# A helical minibinder on a Bacillota effector-binding domain

The binder covers a surface built from helices, strands and loops, with a mix of aliphatic, aromatic and charged side chains. That surface belongs to an effector-binding domain-containing protein from Bacillota.

Target sequence: MNYQCKIIDEKVTHHVLVIKRTTTIKEMPKVLSECYSRIKGYLNGINEIPVGAPFVAFHNNDVEKLEIEVGMTVRKKIKGHKDIMARDIPGGKKVSCVHVGTYEEIEPNHDTIRRWMEEHNYKPKGVSYEFYVDDPLETVEGEIQTKVVFPLEQEVQ

The starting binder, 65 residues with two helices: NRSRRLQILLRLIRFFARYLAFIFWRSMRRNKRKGGEGEEEEEEVEEEIEEIEEIFQLLLRAIER

Predicted complex (target, then binder):
């Protein structure tokens, strides 16, 4: 696999707006577009813009019944609205895997990364984040990055 | 062959999720630069989304046959 995983210790908390959905793979493009459109409309209505990369949080790995949060990072705490929920992504220790390359050459495989974590005794919290860090229309194909992040259970002591 | 189809479907989802996410993110950035007048931009966003959804469904049907 052509990706690099490392342990990071993030110093900051990220403020995010998310919409929670249960979906199938077939419905994912429609679900993603609806959720991002609603977050865009809300932020436009309060004269805010997102910061950083857009993302999807995965709460399970059942591709026929995915439990996801579709989200964007914001500069400051913003109150939620209807099913747009405000929450934080805490700082702390995380496994961060970044791959650089074309879509066909890259796929951080969540199952392979989970096995890697088990072999190294890293205990993930059970949510994973997929950050889309590069705009495919503005980035050379071989330089596109996909970032997958697994927050870790906090060690006692 | 089911495991292989699932992997291909996951790759398609990641491809389209990236594109969809940036359509909306770019739309927000363009509005900020132009001062927020947005009806023409909303039509462009809707057209891009429809094109992406059509391509996704065509590829999905090709994989499922």

All structures and shifts in binding here are computed predictions, not measurements. Each candidate is made from the current lead, the best design so far, and compared with it.

## Helix 2 and the middle of helix 1

With E42D, the predicted hold of the binder on the target is unchanged. This shortens an acidic side chain in helix 2, but neither version can be placed reliably on the target, so there are no contacts to interpret. The starting design remains the current lead.

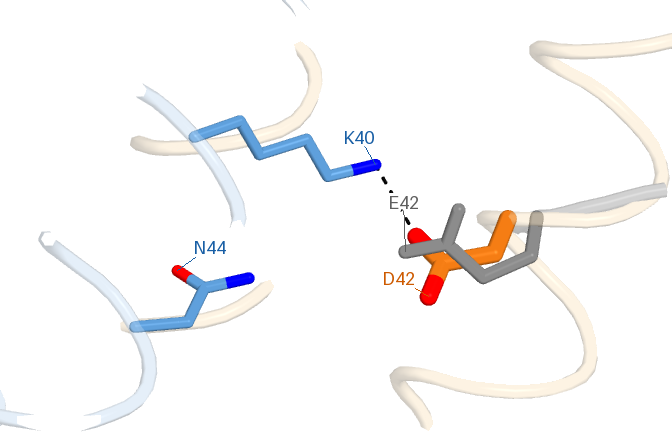
E42D near target K40 and N44, with the old side chain gray, the new one orange and target residues blue. Here and below, any dashes link polar atoms that lie close in one sampled model; only those that persist from model to model count as bonds in the text.

Here's the takeaway for R18H: predicted binding improves. The binder now takes up a defined position, with H18 of helix 1 nestled against target Y103, Y132 and P136. It hydrogen-bonds to target Y103 and T146 and to the backbone of D134. A compact ring that can both donate and accept hydrogen bonds probably suits this aromatic, partly polar pocket better than a long arginine. This candidate becomes the current lead.

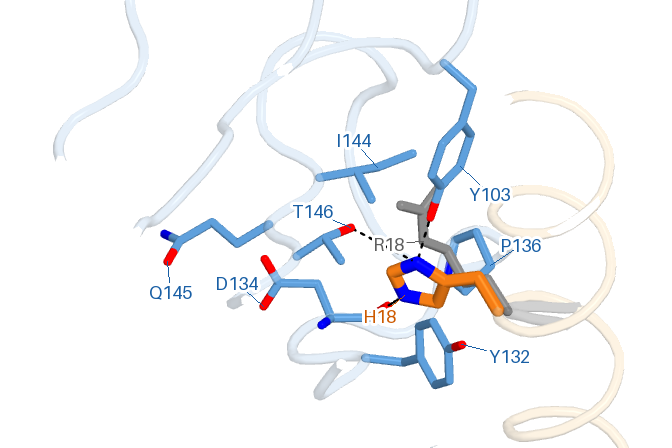
R18H among target Y103, Y132, D134, P136 and T146.

## The binder's loop and the edges of the interface

The E37R variant is predicted to bind the target about as well. Neither side chain at this loop position makes lasting contact, which may be why reversing the charge matters little. Elsewhere, binder W25 trades packing against target V51 and G52 for a hydrogen bond to the G52 backbone. The change is not kept.

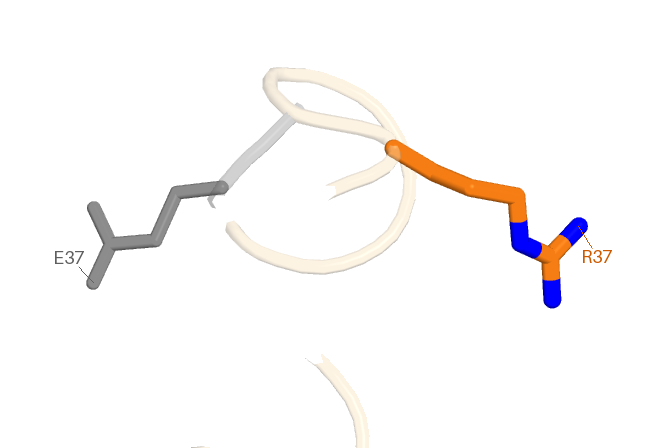
E37R, with the old binder overlaid on the new pose and no target residue near enough to draw.

M28L appears to have no effect on modelled binding. Leucine covers the same target residues as methionine (K40, L43, P50 and M72) and adds N44, so either hydrophobic side chain seems adequate. The binder keeps M28.

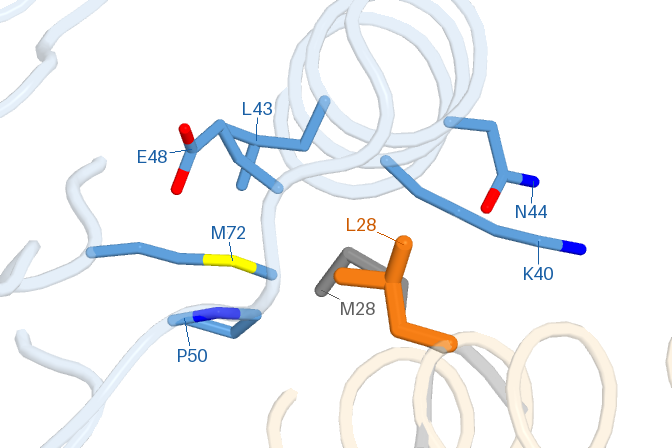
Binder M28L beside target K40, L43, N44, P50 and M72.

In this binder, E64S does not alter predicted binding. The glutamate forms a salt bridge with target K26, which serine only grazes. A charge pair so near the binder's end is probably worth little, and E64 stays.

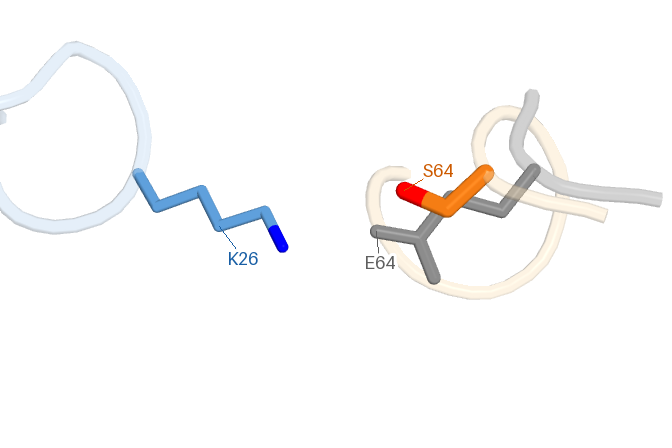
E64S next to target K26.

## Aromatic contacts on both helices

Under F22W, the interface with the target is expected to become stronger. Phenylalanine lies against target P54 and the stretch from Y132 to P136. Tryptophan keeps most of that contact and adds hydrogen bonding to the target backbone at Y132 and D134. The indole offers a broader face and an NH donor, a plausible source of the gain, though a salt bridge also appears between binder R11 and target E107. W22 joins the current lead.

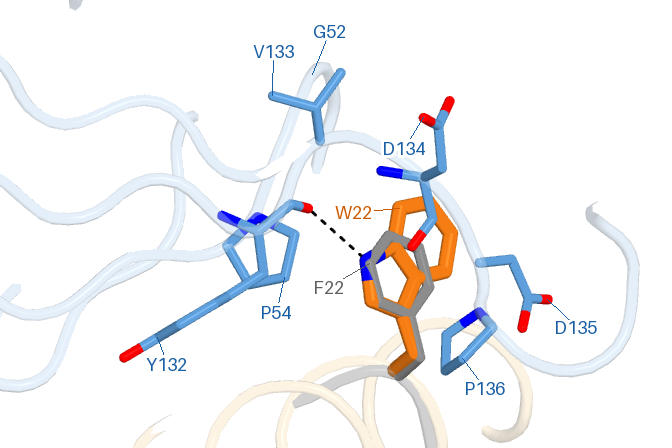
F22W against target G52, P54 and Y132 through P136.

With F56R, the binder's modelled grip loosens. The phenylalanine in helix 2 rests on target K26 and P29, whereas arginine only brushes P29, K30 and S33. Nearby contacts rearrange too, and binder E53 loses its hydrogen bond to target S33. A flexible, charged side chain likely covers the proline less well than a flat nonpolar ring. F56 stays.

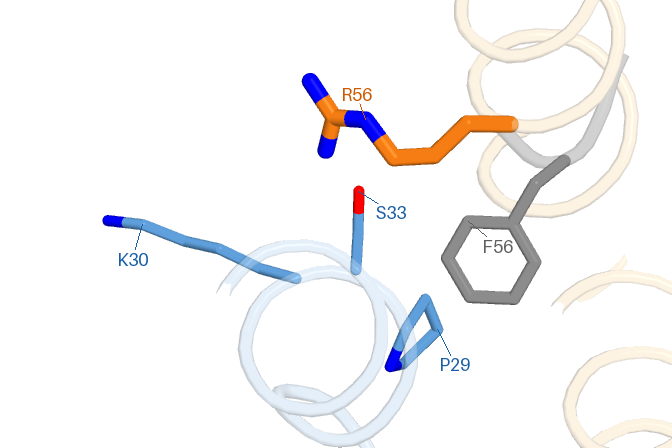
F56R near target P29, K30 and S33, with the old binder overlaid on the new pose.

The takeaway for F24Y is that predicted binding holds steady. Both rings lie along target S33, Y36 and S37. Tyrosine adds a hydrogen bond to S33, but binder H18 loses contact with target Y103, and binder R11 loses its salt bridge. These effects may cancel, and the current lead stays as it is.

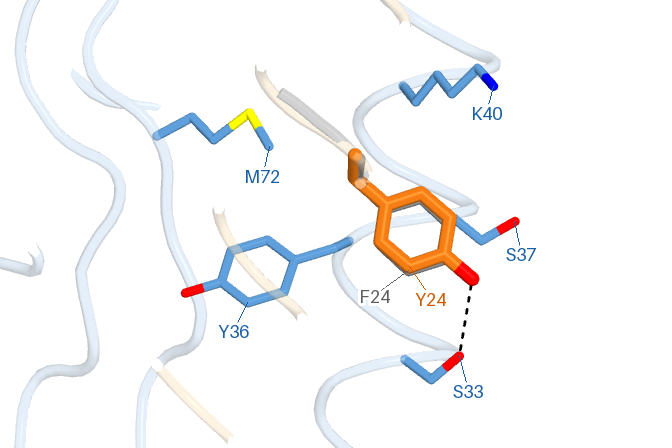
F24Y alongside target S33, Y36 and S37.

## Helix 1 and the patch around target I25 and M28

The F16L variant is predicted to bind the target far better. Phenylalanine has no stable contact here, while leucine settles against target M28, P29 and L32. The smaller, branched side chain seems to fit where the rigid ring does not. Its neighbors shift as well: binder L9 reaches target V63, and binder I13 exchanges target M28 for F58. L16 is carried forward.

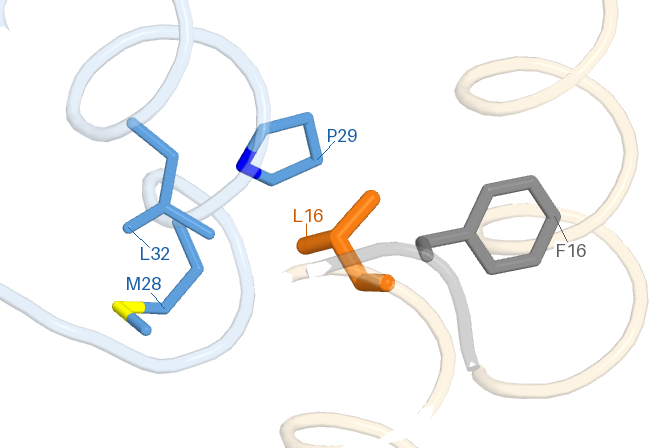
F16L against target M28, P29 and L32.

Together, L9F, R26K and E64I appear to impair modelled binding. Binder F9 touches target I25 and V63, as leucine does. Lysine at binder position 26 keeps the salt bridge to target D135 and adds one to E138, but gives up arginine's contact with L137. Position 64 makes no lasting contact in either form. The contacts do not clearly explain the loss, and no single change can be blamed. All three are dropped.

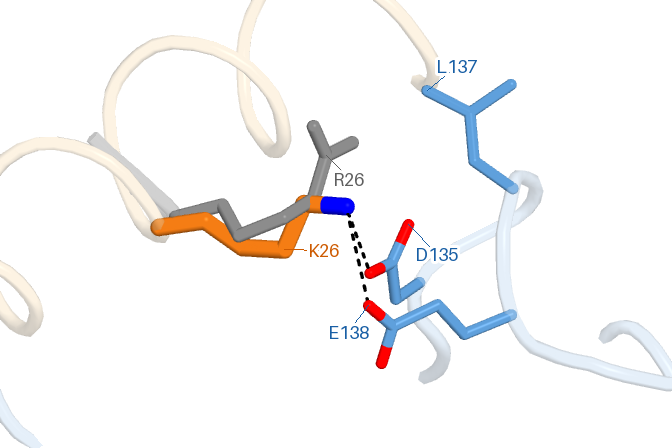
Binder R26K near target D135, L137 and E138.

In this binder, I13M sharply reduces predicted binding. Isoleucine sits against target I25 and F58, while methionine keeps I25 but swaps F58 for target M28. Binder Q7, L9 and R14 also lose their packing against target N109, V63 and Y103, respectively, although other contacts form. The shorter, branched isoleucine may seat this end of the helix in a way that flexible methionine cannot. I13 stays.

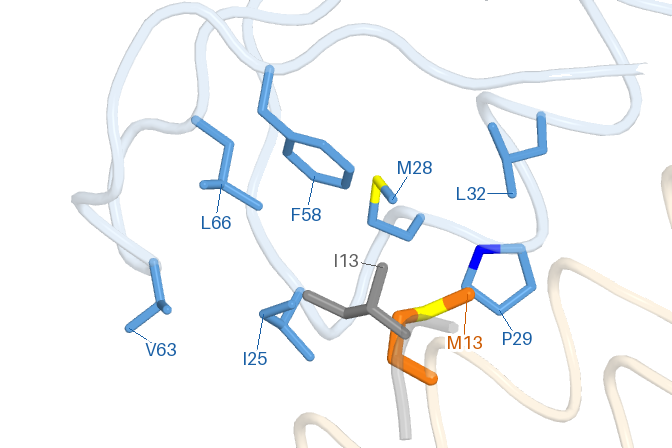
I13M among target I25, M28, F58 and V63.

## The flanks of helix 1

Under I8R, R11A and F24Y together, the interface is expected to become stronger. Binder R8 just reaches target E105, where isoleucine has no steady partner. Binder A11 rests against E105, replacing arginine's hydrogen bonds to the target backbone at E104 and E105. Binder Y24 keeps the ring's contacts with target S33, Y36 and S37.

Since F24Y alone is neutral in an earlier design, the gain may come from positions 8 and 11, but neither is isolated and the contacts offer no clear reason. All three changes enter the current lead.

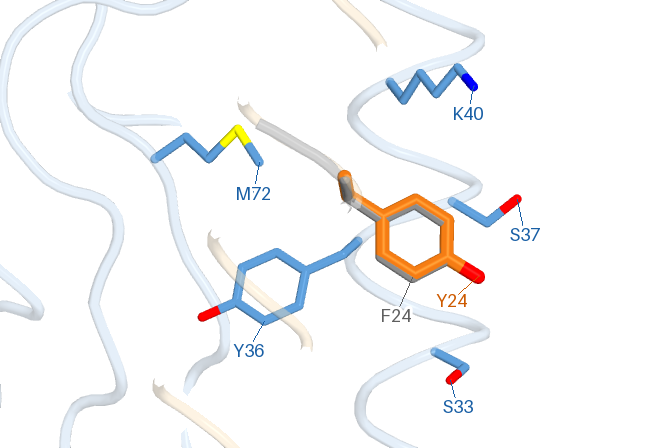
F24Y in the combined candidate, beside target S33, Y36 and S37.

With L9E, the computed hold on the target is unchanged. Glutamate touches target I25 and V63 just as leucine does, perhaps using its methylene groups while the charge faces water. The current lead keeps L9.

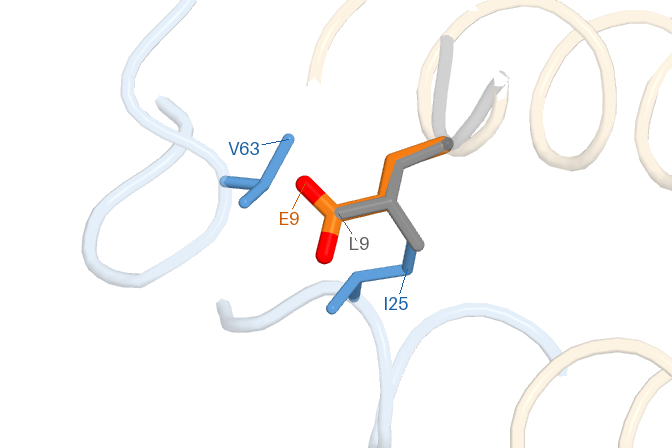
L9E next to target I25 and V63.

Here's the takeaway for Q7R, F15E and W25H combined: predicted binding holds steady. Binder positions 7 and 15 still touch target N109 and Y103, respectively. H25 retains tryptophan's contacts with target P50 and P54, loses V51 and M72, and hydrogen-bonds to the G52 backbone. That bond may offset the smaller ring's lost packing. None of these changes is kept.

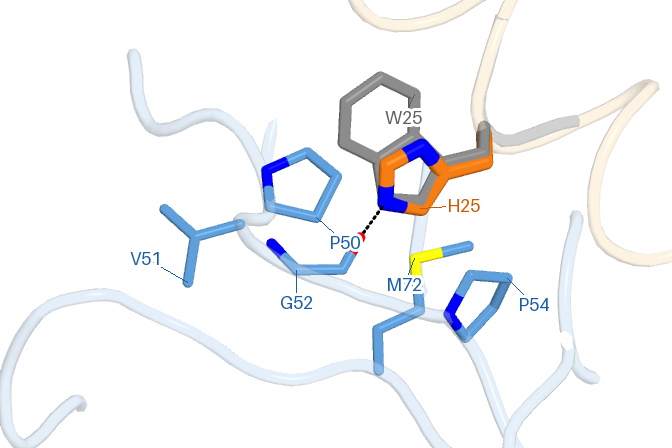
W25H among target P50, V51, G52, P54 and M72.

The variant with F15E alone is predicted to bind about as well as the current lead. Glutamate still lies against target Y103, suggesting that this contact does not need an aromatic ring. Elsewhere, binder R14 gains a hydrogen bond to the backbone of target E107, while binder R26 leaves target L137. F15 stays.

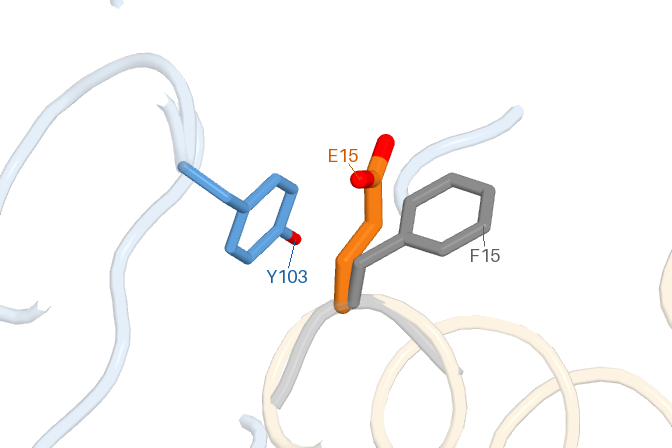
F15E beside target Y103.

Q7R alone appears to have no effect on modelled binding. Glutamine leans on target N109 and arginine only skims it, so this contact probably contributes little. Q7 stays.

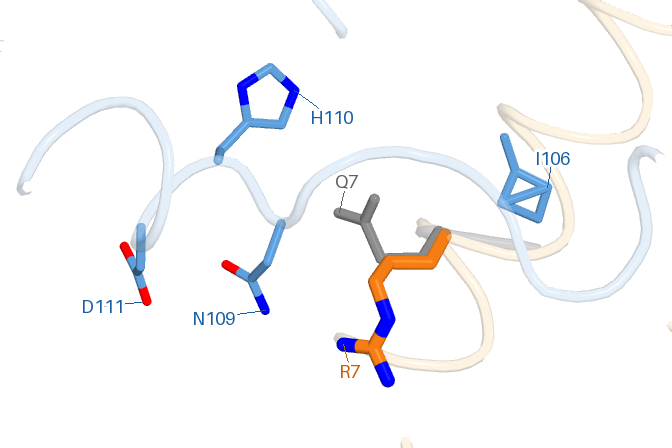
Q7R near target I106, N109, H110 and D111.

## The whole interface

The best design overall carries I8R, R11A, F16L, R18H, F22W and F24Y. It is predicted to bind far better than the start, with a confidently modelled interface.

Its sequence: NRSRRLQRLLALIRFLAHYLAWIYWRSMRRNKRKGGEGEEEEEEVEEEIEEIEEIFQLLLRAIER

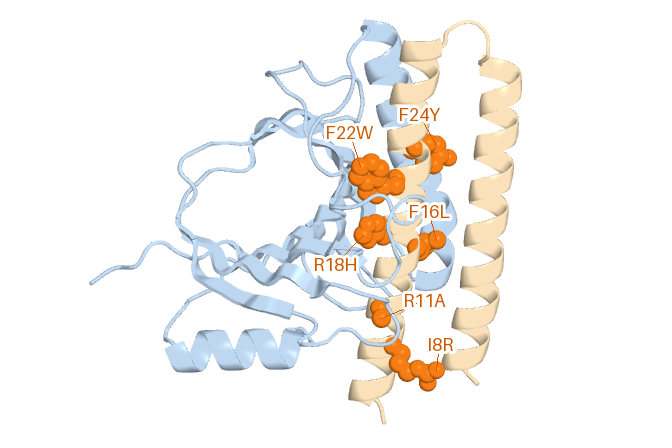
The whole final complex, with the target pale blue, the binder pale orange and side chains that differ from the start as orange spheres.

The predictions favor a long helix that combines closely fitted aliphatic side chains with hydrogen-bonding rings. Binder I13 and L16 cover the nonpolar patch of target I25, M28, P29, L32 and F58. Histidine at binder position 18 suits the pocket of target Y103, Y132 and T146, and tryptophan at 22 engages the adjoining backbone. From helix 2, binder F56 adds nonpolar cover over target I25 and P29.

The substitutions tried singly at binder positions 7, 9, 15, 24, 28, 37 and 64 make little predicted difference, so an extra hydrogen bond or salt bridge is no guarantee of a gain. The predictions disfavor methionine at 13, phenylalanine at 16 or 22, arginine at 18 or 56, and the combination of L9F, R26K and E64I. On the nonpolar patch especially, they favor a side chain of matching shape over one that is merely hydrophobic.